The binder covers a broad surface of the DUF2314 domain-containing protein from Vibrio. At its center, β-strands expose aromatic and aliphatic side chains, while acidic residues, loops and neighboring helices form the rim. Every structure here is computed, and every verdict on binding comes from prediction rather than measurement.

Target sequence: MKYWLLLLVSILHSGLSFSGDEVKSNPVLSNDLLWQRTIIEAKASIGSFRDLLSKPELASSFALVKVYFPEQGAYLWFMVVDVDSKSFVVQAFETLPQLGHIVVGEAYSVSDEDIVDWSLNNSGSMYGGFSMRYIRDQKTKDEQDKYDQYVGVKEWMPLP

Starting binder: MTREEKIEALRELFRELYEELQKNKEPPFSEEEAFQHGLSPQYPGGLEKLMEIYEKVEKKAKE

Predicted complex (target, then binder):
Amino acid sequence: MKYWLLLLVSILHSGLSFSGDEVKSNPVLSNDLLWQRTIIEAKASIGSFRDLLSKPELASSFALVKVYFPEQGAYLWFMVVDVDSKSFVVQAFETLPQLGHIVVGEAYSVSDEDIVDWSLNNSGSMYGGFSMRYIRDQKTKDEQDKYDQYVGVKEWMPLP
Amino acid sequence: MTREEKIEALRELFRELYEELQKNKEPPFSEEEAFQHGLSPQYPGGLEKLMEIYEKVEKKAKE
């Protein structure tokens, strides 16, 4: 019984380099679990993102997806240009030095499997943004106001 | 506007904005301010600027 739990934890962390140091009563471990939950919930709700994108009243919405690049260990947000059944057509508005294959202004096809977050901002009304909400929740009220201005949000809509 | 027309309209606008961002050589985030795992772009004015660019393209599409 206990051995399969330890193996499961090792598998979830992707490495045997976990030092095995004693787990202290530490909010970092709680935050790691909450961070992982944002990815799980964003992935589970991609269908809701597609449903929102199909609504005519949301036609002017600013839609993004966050993509994970496992070979580089990096995340990058992309603007959604179009939607296919199992993928999105996206366009790069930024890149990172380690992502030399991502060229600003160019379009790419991204499968649902590589998406770790999504957002749709309709004139300041934000849908999704699971990781954005996680990060925002760790800020003071004044920092949250600055964060909301940075991400262009006036109102955080209920998550699906 | 077709998919290809939207892509073409945004291509140069994104490149121009990114070049402006690159003039600020300081990293625009620390671990406190940037979500190392998901902070959106380091644009001047944040995502609000990208929303303005998107709105300009959508407005052109209706002309």

The binder's first helix lies along the strands, setting F14 against target M79, Q91, A92 and F93. Its R3 forms salt bridges with target D82 and D84, and its R11 and R15 with target E106. The second helix reaches target W35, the following loop runs past target W77 and Y150, and the third helix covers target F62. Each mutant is compared with the parent, meaning the best design so far, and all changes are in the binder.

The first mutant combines P41W and L47E, for a large predicted loss. In the parent, loop residue P41 rests against target F93 and E94, and L47 in the third helix meets target L64 and V151. The mutant cannot be placed reliably. A charge on that nonpolar patch or a bulky ring in the loop could each be responsible.

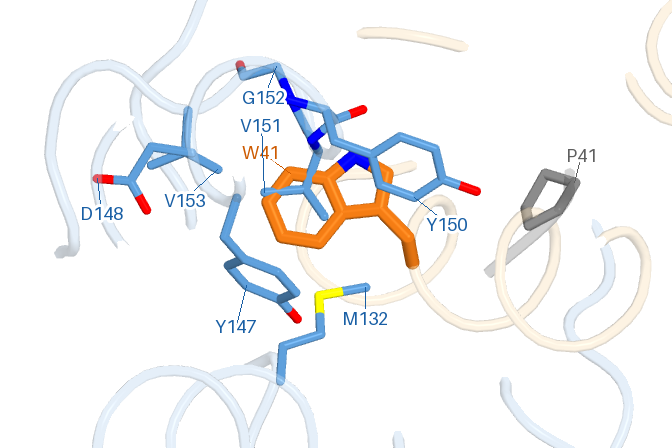
P41W is laid onto the parent's pose near target M132, Y147 and Y150, with the old side chain gray, the new one orange and target residues blue. Throughout, dashed lines are the polar contacts of just the one model drawn; only those that persist from model to model count as bonds in the text.

With I7H and R11N in the first helix, the design is predicted to bind worse. The parent's I7 sits among target V81, Q91 and A107, while R11 lies against target G105 and pairs with E106. No dependable pose emerges, but histidine may suit the mostly nonpolar site poorly, and asparagine cannot form a salt bridge.

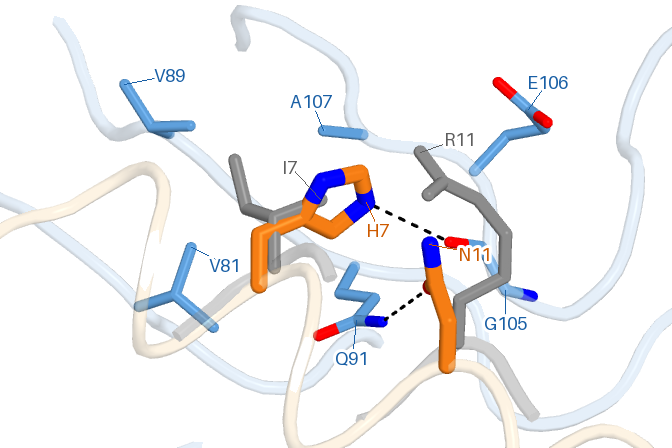
I7H and R11N are shown with target V81, Q91, G105, E106 and A107.

S40P and Y54H together give a predicted gain. In the loop, S40 makes a backbone hydrogen bond to target Y150, whereas proline contacts target M132. In the third helix, histidine keeps the tyrosine's contacts with target S61, F62 and M79 but gives up S60. Proline may stiffen the loop while adding nonpolar contact, though neither change is tested alone. Both are carried forward.

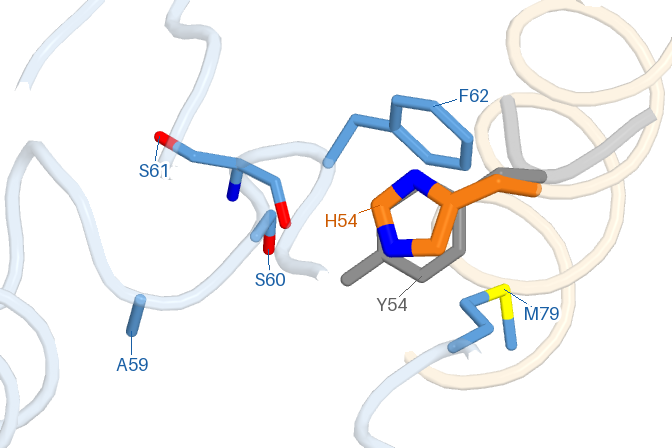
Y54H is shown beside target S60, S61, F62 and M79.

Pairing F14G with L47Y is expected to hurt badly. The parent's F14 covers the central strands and its L47 touches target F62 and V151, while the mutant has no trustworthy placement. Glycine removes the ring and tends to weaken a helix, and tyrosine may be too bulky at position 47. The two effects cannot be separated.

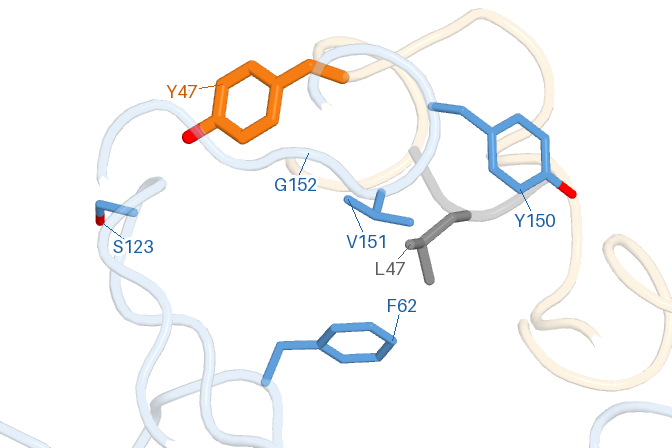
L47Y is laid onto the parent's pose near target F62, Y150 and V151.

I7L alone brings a predicted loss. Leucine keeps the contacts with target V81 and Q91, including the backbone hydrogen bond to Q91, but no longer reaches A107. The pose shifts: binder L10 trades target M79 and Q91 for V81, and binder F14 leaves target A92. Isoleucine's branch near the backbone probably helps seat the first helix, so I7 stays.

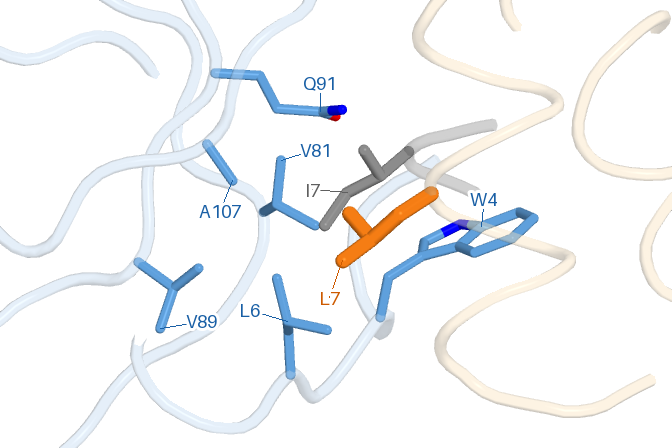
I7L is shown among target V81, V89, Q91 and A107.

The L47M mutant is predicted to bind better. Methionine retains the leucine's contacts with target F62 and V151 and also reaches L64. Elsewhere, binder P40 meets target W77, and binder H54 gains a hydrogen bond to the backbone of target S60. A longer, flexible nonpolar chain seems to fit this patch well, and the mutant becomes the parent.

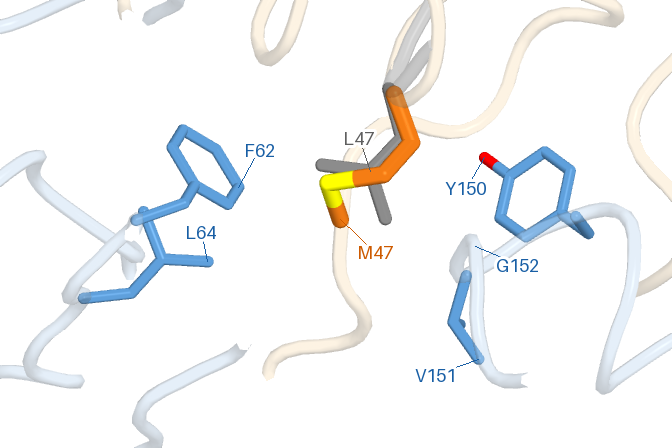
L47M is shown with target F62, L64, Y150 and V151.

H37F and L39M leave predicted binding about the same. At the end of the second helix, phenylalanine stays against target W35 but loses the histidine's hydrogen bond to it, and exchanges target I135 for Y134. In the loop, methionine keeps the leucine's contact with target I135 and adds Y147. These trades may cancel, and neither change is kept.

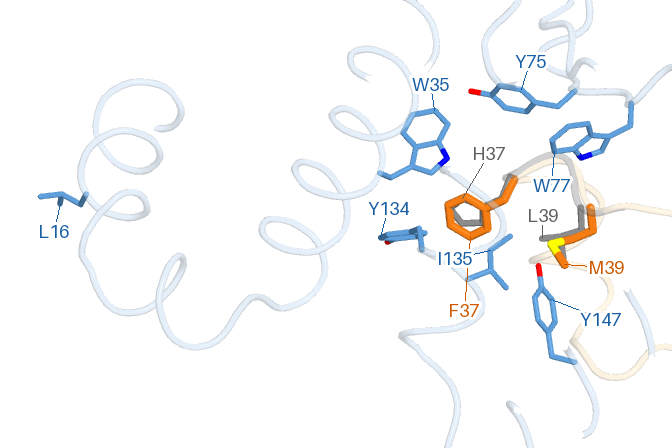
H37F and L39M are shown near target W35, Y134, I135 and Y147.

Combining L10Y with P41M is expected to help. Tyrosine in the first helix touches target M79 and Q91, as leucine does. Methionine preserves the proline's contact with target F93 and backbone hydrogen bond to Y150, and adds both contact and a backbone hydrogen bond with target E94. Binder E58 loses a hydrogen bond to target S60. Replacing proline frees a backbone NH, which may contribute, but so may the larger ring at position 10. Both changes enter the parent.

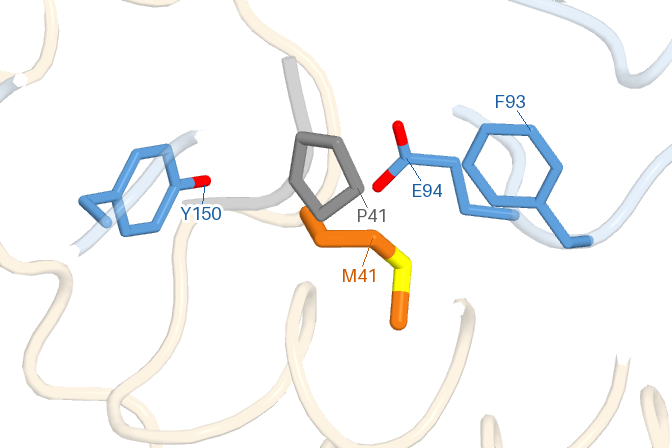
P41M is shown with target F93, E94 and Y150.

E33D with K62Q makes no appreciable difference to the prediction. Aspartate in the second helix maintains the glutamate's salt bridge to target K139, and position 62, near the binder's end, only grazes target S60 with either side chain. Binder F29 and L39 pick up contacts with target K139 and Y150, respectively, without evident benefit. The parent stands.

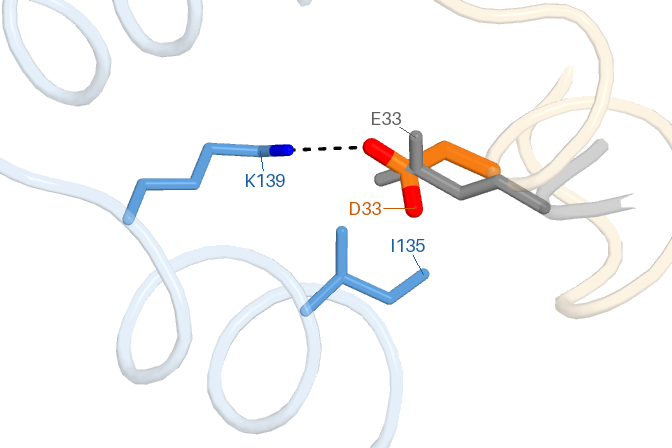
E33D is shown beside target I135 and K139.

The mutant carrying K6T and E58L is predicted to bind about as well as the parent. Threonine in the first helix still meets target V81, and leucine in the third still meets target S60, suggesting that neither contact needs a charge. Binder I7 gains target V81 while binder M47 loses target F62. Neither change is adopted.

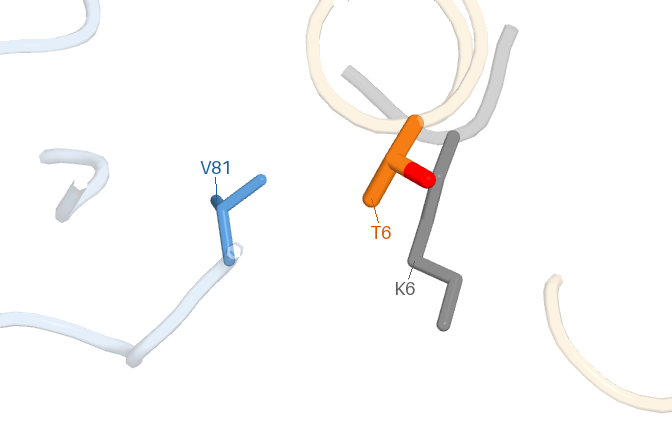
K6T is shown next to target V81.

On its own, Q36R is expected neither to help nor to hurt. Glutamine and arginine alike only brush target W35 and Y75 from the second helix, so the added charge appears to find no partner. The parent keeps Q36.

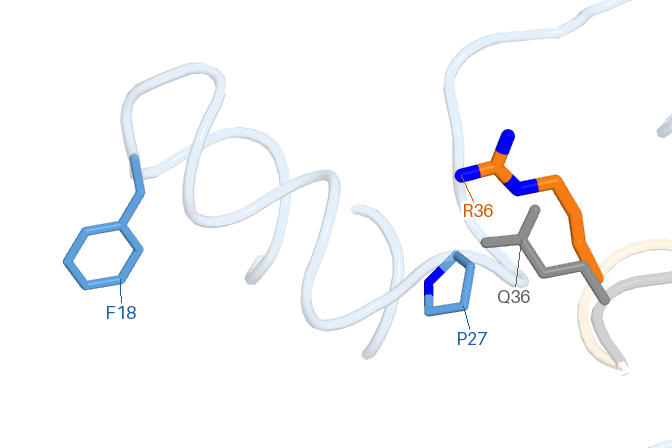
Q36R is shown with target F18 and P27.

When Q36R is joined by M41Y, predicted binding is again level with the parent. Arginine skims target W35, and tyrosine has only a faint contact with target E94, giving up the methionine's contact with F93 and backbone hydrogen bonds to E94 and Y150. Binder G38 also loses its backbone hydrogen bond to target W77. The contacts do not explain why this is tolerated, and the parent is retained.

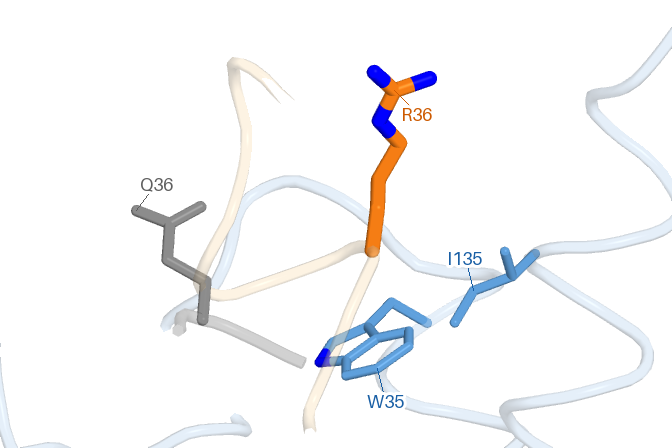
Q36R is shown near target W35 and I135, with the parent laid onto the mutant's pose.

F14L and P40A yield neither a predicted gain nor a loss. Leucine keeps target Q91 and adds G105, but lacks the ring's contacts with M79, A92 and F93. Alanine gives up the proline's seat among target L64, W77, F93 and M132, and its backbone bonds to target E94 instead of Y150. New contacts, including binder Y10 with target V81 and binder F35 with target Y75, may compensate. The pair is set aside.

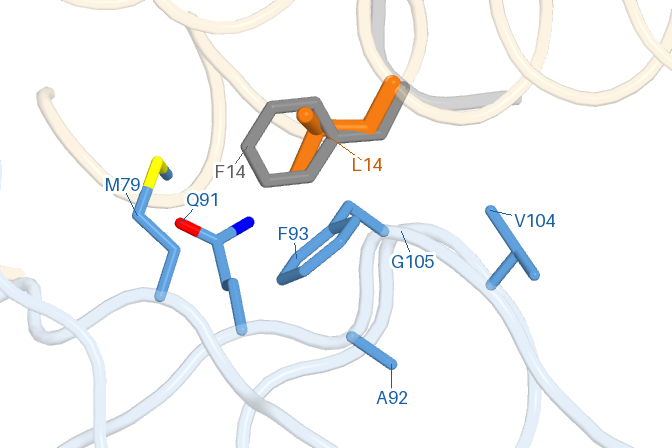
F14L is shown among target M79, Q91, A92, F93 and G105.

Introducing H37T and P40S has little effect on expected binding. Threonine keeps target I135, loses W35 and Y134, and moves its backbone hydrogen bond from target K66 to W77. Serine replaces the proline's nonpolar contacts with hydrogen bonds to target E94, while binder L39 settles against target W77 and M132. The loop seems able to redistribute its contacts, and the parent is unchanged.

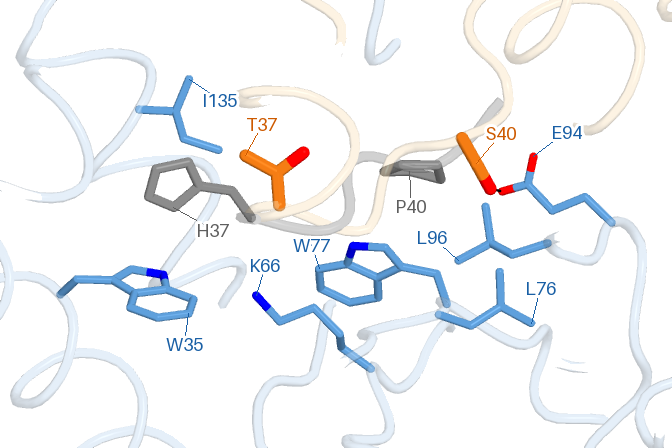
H37T and P40S are shown with target W35, K66, W77, E94 and I135.

F29E is predicted to be roughly neutral. Phenylalanine, in the loop before the second helix, leans on target Y150, whereas glutamate makes no lasting contact. The ring's contribution therefore looks small, though it stays in the parent.

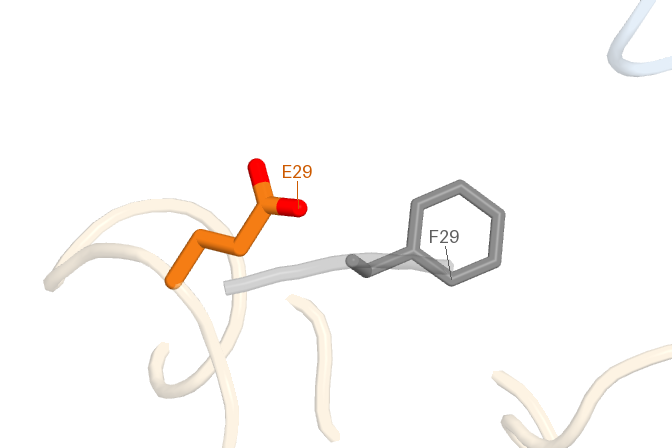
F29E is shown with the parent laid onto the mutant's pose and no target residue close enough to draw.

With R11L and E33R, the design is expected to bind much as before. Leucine still touches target G105 but cannot pair with E106, and arginine at position 33 trades the salt bridge to target K139 for a glancing contact with L96. Either these bridges matter little, or new contacts from binder L39 to target M132 and Y150 offset them. Neither change goes forward.

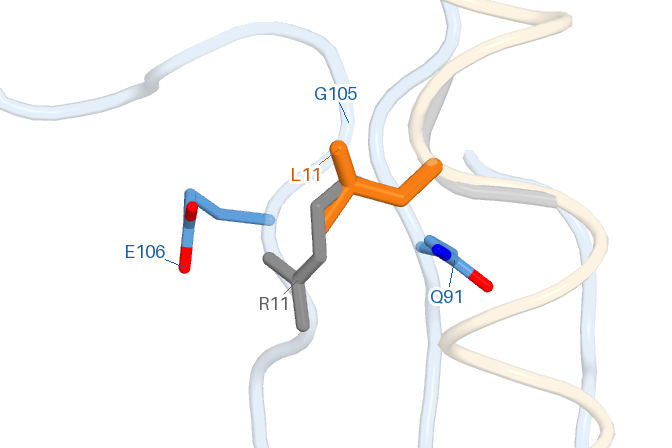
R11L is shown beside target Q91, G105 and E106.

The F14R and F35L mutant is predicted to bind far worse. Arginine leaves the phenylalanine's site on the central strands for target V104. The pose shifts, and binder R15 loses its hold on target V104 and its salt bridge to E106. Position 35, in the second helix, makes only marginal contacts near target Y75 before and after. A charge at the largely nonpolar center is the likelier cause, though it is not tested alone.

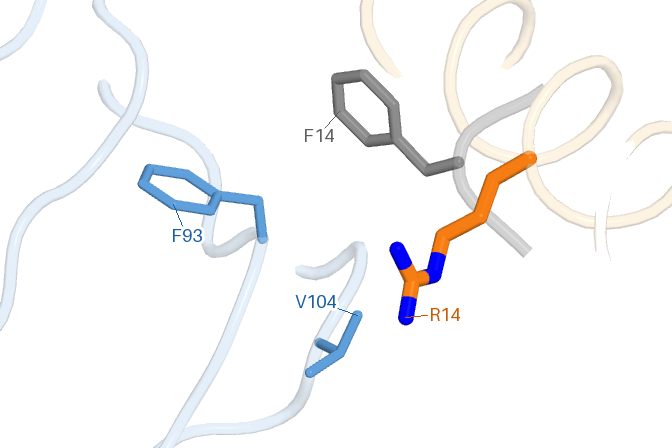
F14R is shown near target F93 and V104, with the parent laid onto the mutant's pose.

P28E together with H54Y leaves the prediction essentially unchanged. Loop residue P28 has no stable contact, and glutamate only just reaches target K146 and Y150. Tyrosine preserves the histidine's hydrogen bonds to the backbone of target S60 and S61, and exchanges contact with target M79 for S60. Either ring seems acceptable here, and the parent stays.

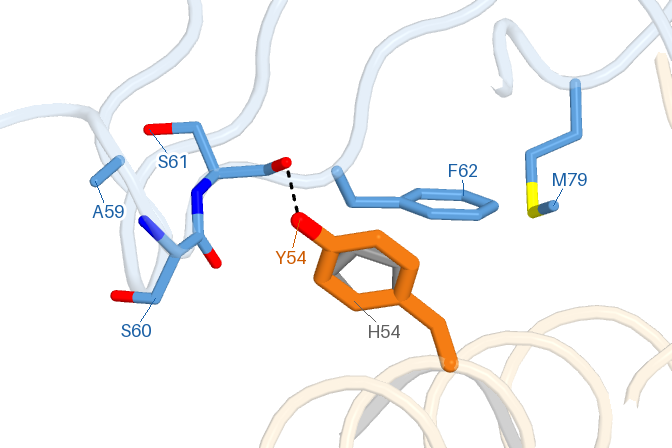
H54Y is shown beside target S60, S61, F62 and M79.

The best design overall carries L10Y, S40P, P41M, L47M and Y54H. It is predicted to bind far better than the start, and its interface is modeled with confidence.

Final binder: MTREEKIEAYRELFRELYEELQKNKEPPFSEEEAFQHGLPMQYPGGMEKLMEIHEKVEKKAKE

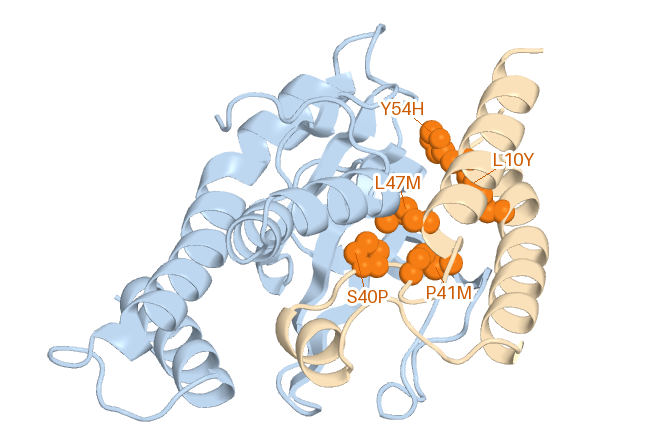
The final complex is shown with the target pale blue, the binder pale orange and the side chains that differ from the start as orange spheres.

Against this target, the predictions favor a first helix seated on the strands by nonpolar side chains. Isoleucine is preferred to leucine at binder position 7, beside target Q91 and A107. Position 14 appears to need a sizable hydrophobic residue: phenylalanine serves and leucine is tolerated, while glycine and arginine each occur in pairs with large predicted losses. In the third helix, methionine at position 47, against target F62 and V151, is the only change to give a predicted gain by itself. Glutamate and tyrosine there are best avoided, although both come with a second change.

Tyrosine at binder position 10 with methionine at 41 is favored as a pair, as is proline at 40 with histidine at 54, yet positions 40, 41 and 54 all accept alternatives in later mutants. Binder R3 and R15 complement the target's acidic rim in the models but are never varied. Positions 6, 28, 29, 33, 36, 37, 39, 58 and 62 tolerate the substitutions tried, and the salt bridges from 11 and 33 appear dispensable. The predictions thus leave freedom at the edges and in the loops, and favor uncharged, well-fitted side chains at binder positions 7, 14 and 47.